Designing a Minibinder against a DUF4252 Domain Protein

The target was a DUF4252 domain-containing protein from Bacteroidota: MRKITLLGIFIPILSFAQIDNKIEGLTLDMPCELEYTRNLGNQNNYACVVQDNNDRIKQYSVTVQNLFEDMNGLDQETLKAYKDQFLKTAKENATSNGEKTESIVLPNGQKALKIESYLTYSGHKFLNTSIVFLYKQKSFIVNLTTNDLEKSNNLTNRIKIK

The starting design was an 88-residue minibinder: MSKFEKLGKGGKSGKEKKFEKLFKAFSEIFKLFNALNKLQSAAFILKASSDDDSDEDILAFIEDLLDDVEEKLEAAFEKLIEILADDD

Backbone model:
């Protein structure tokens, strides 16, 4: 019988080319499959890892916060003010921590904040890049953490908003 | 009104006070949310890069910080729910 080989075909190699991950209404083009890792209240976390056999590690992650389901119950002025304050607070927090920020616009006109920061453990240095935005009444942090310290990531381009 | 991002405009109504409480609650939740994300990334990197050494004390410390952040995040969500349920 010929049933067993189908599982082997889907797993080993095609995963590294380009993968459309659908995470809570967002499409993310990642080099690996995002897997659910943790839940805390209204917050879900997903992650995947690409590791060269040399020491180059890239962890992609998405953290989704479902602050309240009925943001349509807020009037338009309140919703706009909340959205503006959310990104302003994110920028102020990042700046107060000495992190580099850049206001950006995603493909569908969605405003976002790009945050770059460094994380050092026992002399090893990592670059953390986060794209922070609100979309469909959820807050998202799309994140890349890597010990490849060159600015070679294109994390913003991986966010496909329809 | 929408030109004035600050909440200090006139202290007019219960709606504006609820607005300010919501902003503060969402801001606190975001800070904890971001901290959790960074700690999870740090823990992952240490696990992946320390297969051949003893960084277990650092990993245990990060896990304790994750627990602390998660506890604070739960408290922040409970406060948000209280504000949303408050008619005043």
């Amino acid at each position: 019988m010929r049933k067993i080989t189908l599982l082997g075909i889907f797993i080993p190699i095609l995963s590294f080319a380009q993968i459309d991950n659908k995470i809570e209404g967002l499409t993310l083009d990642m080099p690996c499959e995002l897997e659910y890792t943790r839940n805390l209240g209204n917050q879900n976390n997903y992650a995947c890892v690409v590791q060269d056999n040399n020491d180059r590690i890239k962890q992609y992650s998405v953290t989704v916060q479902n602050l309240f389901e009925d943001m349509n119950g807020l009037d338009q002025e309140t919703l706009k003010a909340y959205k503006d304050q959310f990104l302003k607070t994110a920028k102020e927090n990042a700046t107060s921590n000495g992190e580099k920020t850049e206001s950006i616009v995603l493909p569908n006109g969605q405003k976002a904040l790009k945050i770059e920061s460094y994380l050092t453990y026992s002399g090893h240095k990592f670059l953390n890049t986060s794209i922070v935005f609100l979309y469909k009444q959820k807050s998202f942090i799309v994140n890349l953490t890597t010990n490849d310290l060159e600015k070679s990531n294109n994390l913003t381009n991986r966010i496909k908003i329809k | 009104m929408s030109k004035f991002e600050k909440l200090g405009k006139g202290g007019k109504s219960g709606k504006e006070k609820k607005f300010e409480k919501l902003f503060k609650a969402f801001s606190e939740i975001f800070k904890l949310f971001n901290a959790l994300n960074k700690l999870q990334s740090a823990a992952f990197i240490l696990k992946a890069s320390s297969d051949d050494d003893s960084d277990e004390d650092i990993l245990a410390f990060i896990e304790d910080l994750l627990d602390d952040v998660e506890e604070k995040l739960e408290a922040a969500f409970e406060k948000l729910i209280e504000i949303l349920a408050d008619d005043d």

The site spanned a sheet of the target, including L40, T63, I141 and N143, a helical flank carrying Y82, F86 and T89, and a loop around Y121. The binder's second helix made most of the contacts, and its third helix supplied the rest. All structures and binding effects here were computed rather than measured, and they may be mistaken.

1. As a result of F30Y, the binder was predicted to gain a great deal of affinity. On the second helix, F30 had rested against the target's A90 and V132. Tyrosine kept A90, left V132 and added F86, T89 and N93, while the binder shifted in the site. The added hydroxyl may suit the polar rim formed by T89 and N93, although no hydrogen bond appeared. The swap was carried forward.

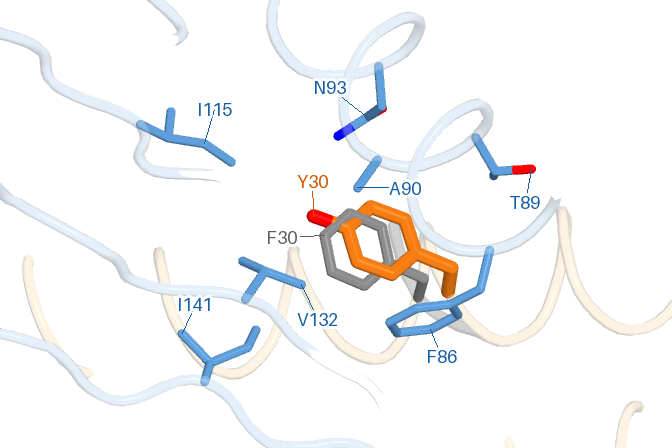
F30Y beside the target's F86, T89, A90 and N93, with the old side chain gray, the new one orange and target residues blue. Here and below, any dashes link polar atoms that lie close in one sampled model; the text follows the consensus of the predictions, so the two can differ.

2. Put simply, L73S made the binder stick less tightly in the model. On the third helix, L73 had only grazed the target's Q43 and Q65, whereas serine formed hydrogen bonds with N42 and Q43. Elsewhere, binder D55 lost the target's Y121. New hydrogen bonds must repay the cost of shedding water, and these perhaps did not; serine also favors a helix less than leucine does. L73 stayed.

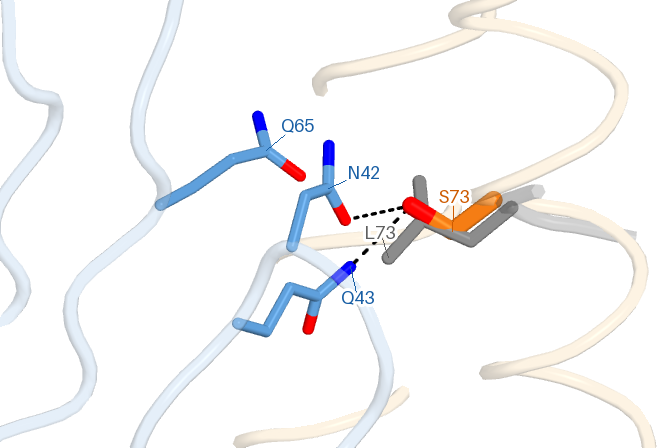
L73S with the target's N42, Q43 and Q65.

3. Against the best design so far, Y30I/I58F/E63A was predicted to give a far poorer binder. No reliable complex emerged, so the new contacts were unknown. The swaps removed the ring lying on the target's F86, T89, A90 and N93, enlarged a residue at the edge of its Y121, and deleted a salt bridge to its R38. Losing the ring was a plausible cause, but the three effects could not be separated. All were dropped.

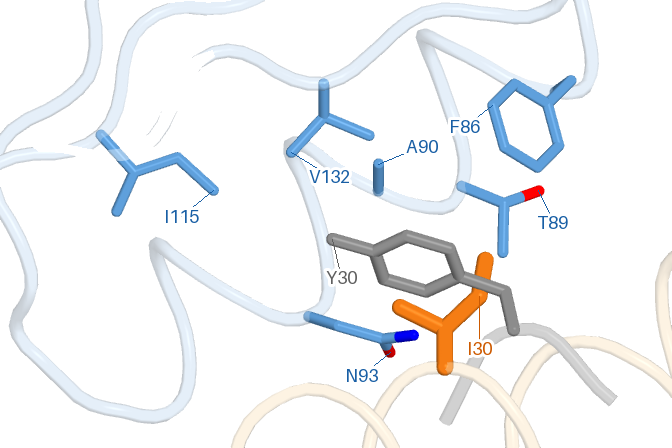
Y30I with the target's F86, T89, A90 and N93.

4. With K31F/L46F, expected affinity fell steeply, and the model could not place the binder with confidence. Binder K31 had just brushed the target's N93, and L46 had leaned on its Y121. Two rigid rings on the second helix may have crowded the interface, though the old contacts did not reveal which swap mattered. Neither was kept.

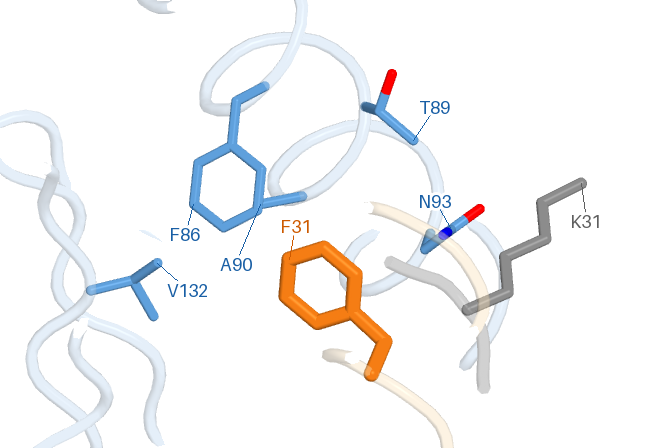
K31F with the target's T89, A90 and N93.

5. As a result of I45V/S50G/S54E, predicted affinity was gained. The smaller V45 kept the target's L119 and F126 but let go of T145. Binder position 50, in a loop, went from no steady contact to a light touch on the target's Y121, and position 54 stayed clear of the target. Farther off, binder K15 formed a salt bridge with the target's E77. A smaller side chain or a more flexible loop might have eased the fit, but the contacts singled out no cause. All three swaps were carried forward.

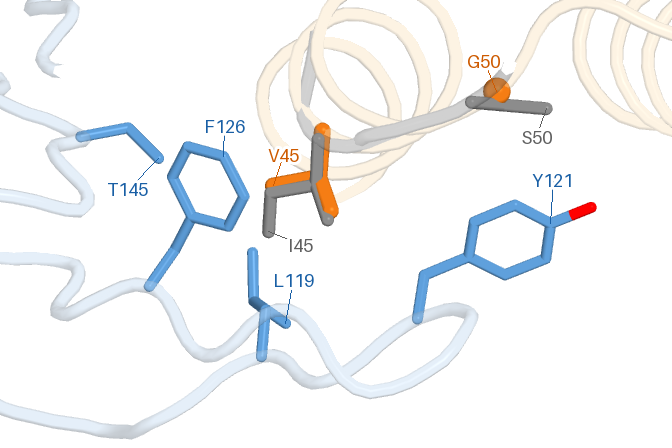
I45V and S50G with the target's L119, Y121, F126 and T145.

6. Put simply, Q40L/S49N made the modelled binder stick much less tightly. Binder Q40 had both touched and hydrogen-bonded to the target's N45; leucine kept the touch but had no polar group for the bond. Binder S49 had nestled against the target's Y121 and H124, and the larger asparagine made no lasting contact. Either loss could have contributed, and the pair was discarded.

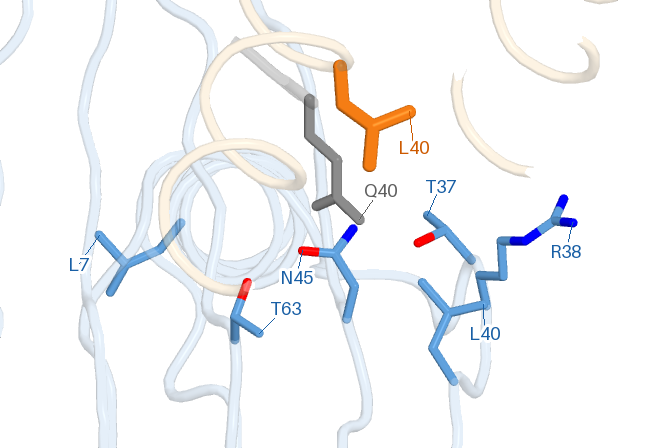
Q40L with the target's R38, L40 and N45.

7. Compared with the best design so far, K15Q/A48D was predicted to leave a much weaker binder. Neutral glutamine gave up the salt bridge from K15 to the target's E77. At binder position 48, alanine had sat on the target's F126, while aspartate lay against its I57. Placing a charge against a hydrocarbon side chain is usually costly, so both swaps offered a likely penalty. Neither was retained.

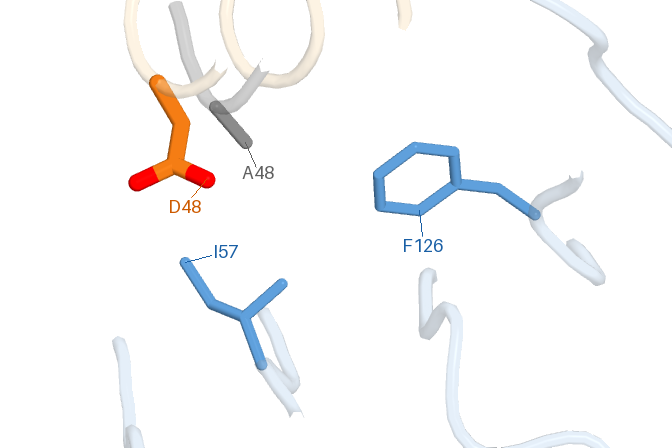
A48D with the target's I57 and F126.

8. With L22H/S41Q/I58F, expected affinity stayed about where it was. Histidine lost the contact that L22 had made with the target's T78. Glutamine kept serine's hydrogen bonds to the target's N128 and N143 but not to T145, and F58 lay on the target's Y121 as isoleucine had. The binder shifted, with its F4 reaching the target's Y82 and its K15 losing the salt bridge. Gains and losses may have cancelled, and the swaps were left behind.

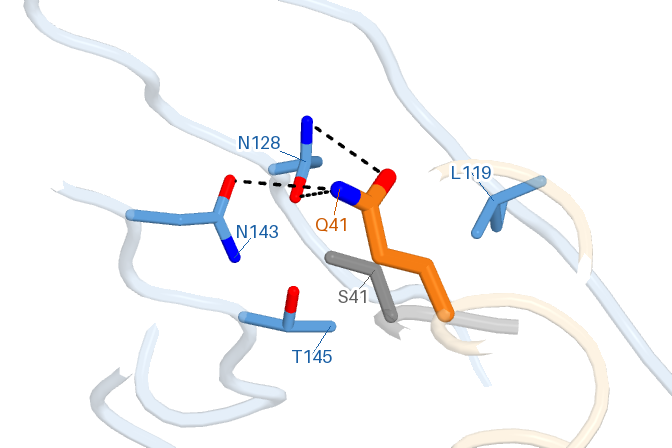
S41Q with the target's N128, N143 and T145.

9. As a result of F33W/F44N, the binder gained affinity in the prediction. F33 had covered the target's Q43, T63, V64, Q65, S139, F140 and I141. Tryptophan kept all of these, reached F86 and added a hydrogen bond to T63, which its ring NH allows and phenylalanine cannot form. F44 had spread over the target's V49, I57, Q59, F126 and T145, whereas asparagine met only Q59. The binder also shifted. Tryptophan looked the likelier source of the gain, although it was not tested alone. Both swaps were carried forward.

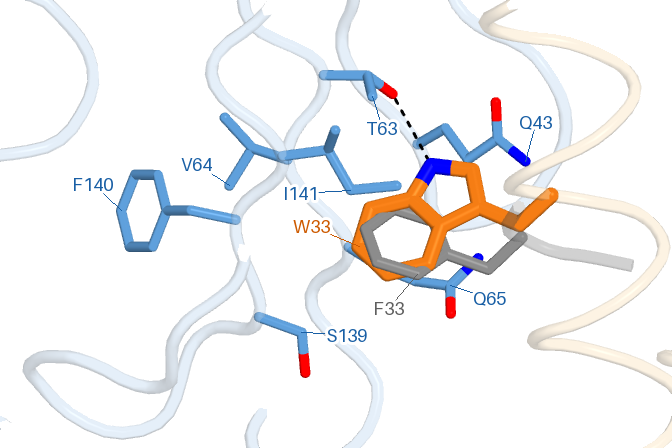
F33W with the target's Q43, T63, Q65 and I141.

10. Put simply, N37L/K38W/E70W was predicted to make the binder stick far less tightly, and no trustworthy complex was found. Binder N37 had hydrogen-bonded to the target's N143, while K38 and E70 had formed salt bridges with its E99 and R38, respectively. Large hydrophobic side chains could preserve none of these pairings and may also have been too bulky. The set was dropped.

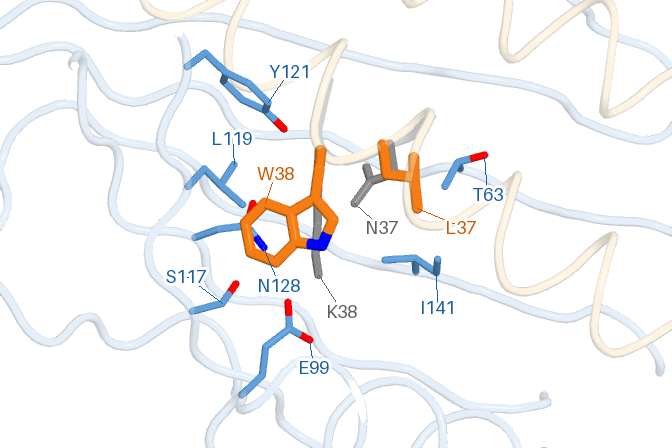
K38W and N37L, laid onto the earlier design's pose, with the target's T63, E99, L119 and N128.

11. Against the best design so far, A42V/I58L/F77K left predicted binding essentially unchanged. Valine touched the target's Y121 and F126 just as alanine had, and L58 kept its H124 while trading S122 for Y121. On the third helix, F77 had rested on the target's N42, Q65 and L67; lysine instead formed a salt bridge with its D70. The charge pair may have compensated for the lost ring. None of the swaps was adopted.

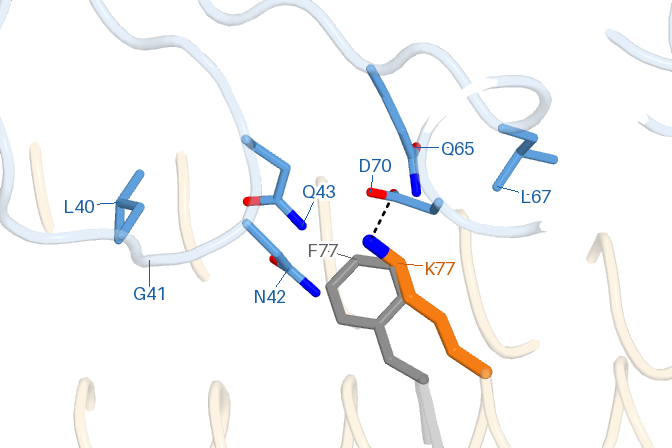
F77K with the target's N42, Q65, L67 and D70.

12. With K17R/F77K, affinity was expected to stay put. Neither lysine nor arginine at binder position 17 held a steady contact. K77 again paired with the target's D70, this time also hydrogen-bonding to N42 and touching M71. Together with step 11, this suggested that the position could use either aromatic packing or a positive charge. The best design so far kept K17 and F77.

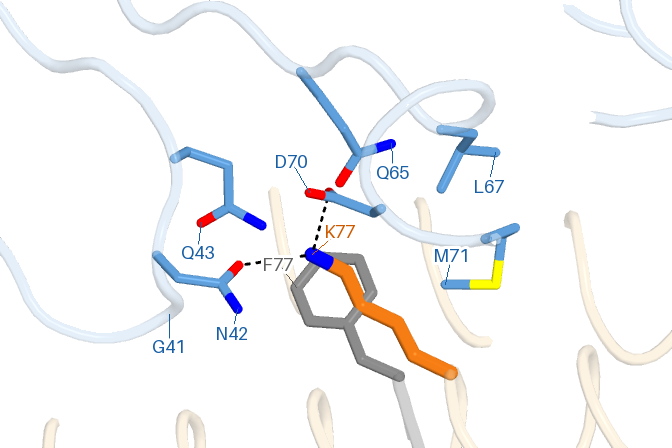
F77K with the target's N42, D70 and M71.

13. As a result of K24A/E74I, predicted affinity was neither appreciably gained nor lost. Binder position 24 stayed away from the target before and after. At position 74, isoleucine touched the target's L40 just as glutamate had, so the more hydrophobic side chain found no new partner. The swaps were not kept.

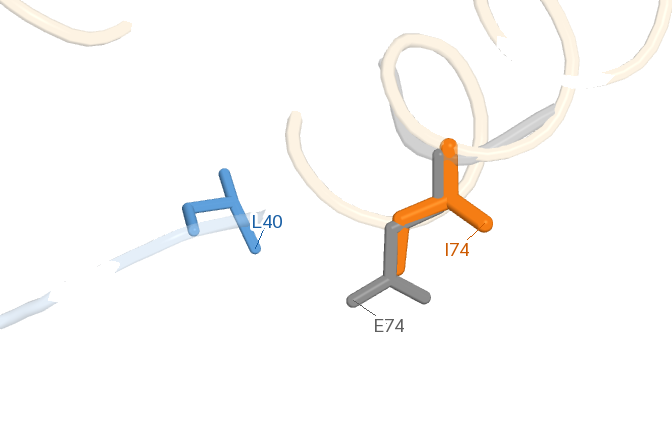
E74I with the target's L40.

14. Put simply, Y30F/W33F made the binder stick much less tightly in the model. F30 kept the target's F86 and A90 and returned to V132, but left T89 and N93. F33 retained only Q43 from tryptophan's broad patch, and binder N37 lost its hydrogen bond to the target's N143. Because F33 had covered much more when paired with Y30, the two positions probably worked together to seat the helix. Y30 and W33 stayed.

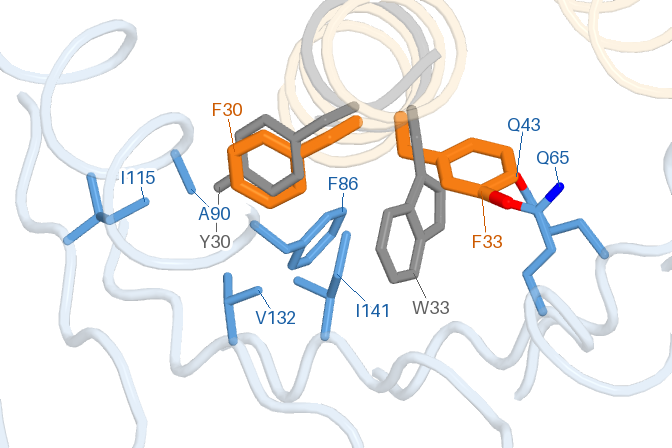
W33F and Y30F with the target's Q43, Q65, F86, A90 and V132.

15. Relative to the best design so far, F23Y/Y30D/L36A was predicted to give a poorer binder. Y23 kept the target's Q85, lost A81 and gained a hydrogen bond to E92. D30 touched its T89 and hydrogen-bonded to N93, but gave up F86 and A90. Binder position 36 remained marginal, while W33 lost its bond to the target's T63. The new polar contacts apparently did not make up for these losses, and the swaps were discarded.

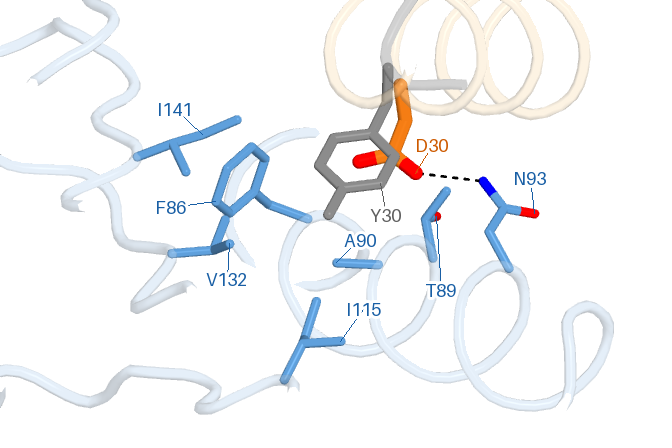
Y30D with the target's F86, T89, A90 and N93.

16. With F19T/Y30V/D55Y, expected affinity decreased. F19 had lain on the target's E77 and T78, whereas threonine only skimmed its Y82. V30 kept the target's F86, T89 and A90 but fell short of N93, and binder W33 again lost its bond to T63. Y55 made fuller contact with the target's H124 than aspartate had. Removing two rings from the second helix probably outweighed adding one on the third. These swaps were dropped.

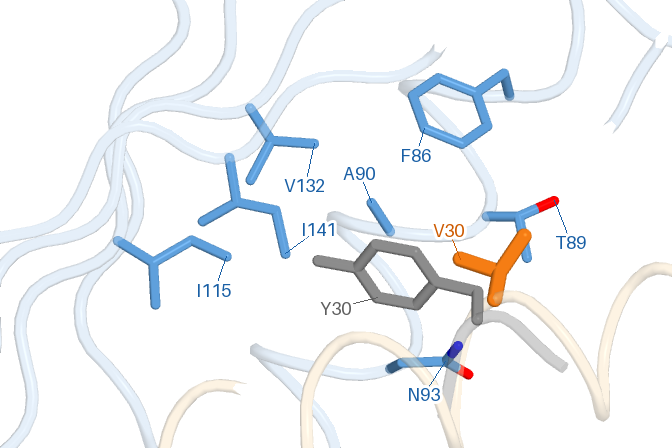
Y30V with the target's F86, T89, A90 and N93.

The best design overall came from step 9 and carried F30Y/F33W/F44N/I45V/S50G/S54E. It was predicted to bind far better than the start, with a confidently modelled interface. Its sequence was: MSKFEKLGKGGKSGKEKKFEKLFKAFSEIYKLWNALNKLQSAANVLKASGDDDEDEDILAFIEDLLDDVEEKLEAAFEKLIEILADDD

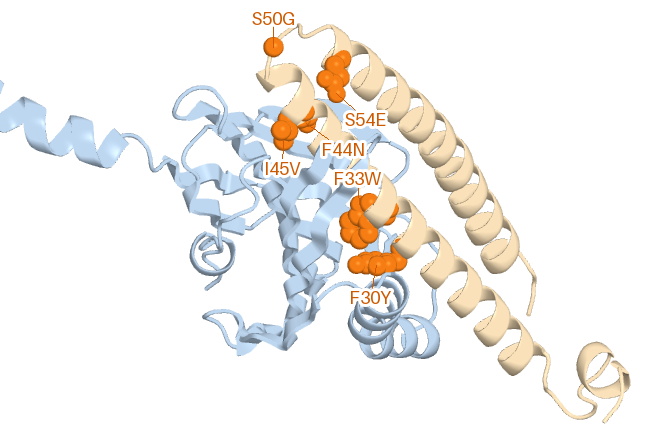
The whole final complex, with the target pale blue, the binder pale orange and the side chains that differ from the start as orange spheres.

The predictions favored a second helix anchored by two aromatic side chains with polar groups. Tyrosine at binder position 30, across the target's F86, T89, A90 and N93, had the clearest support: it beat phenylalanine in a single swap, and every later variant that replaced it fared worse, though always alongside other changes. Tryptophan at 33 covered the neighboring sheet and bonded to the target's T63. Binder F19, F23 and F26 extended the packing along the target's helical flank, while A42, V45, L46 and A48 gave small or medium hydrophobic contacts around its I57, Y121 and F126.

The favored designs also kept their polar partners: binder N37 and S41 with the target's N143, and binder K15, K38 and E70 with its E77, E99 and R38, respectively. Binder positions 17, 24, 74 and 77 appeared tolerant of the swaps tried. Mostly on the evidence of combined swaps, the predictions argued against shrinking the aromatic anchors, replacing polar partners with hydrophobic bulk, or placing a charge at binder position 48. They also argued against giving up L73 for serine, despite the hydrogen bonds that swap added.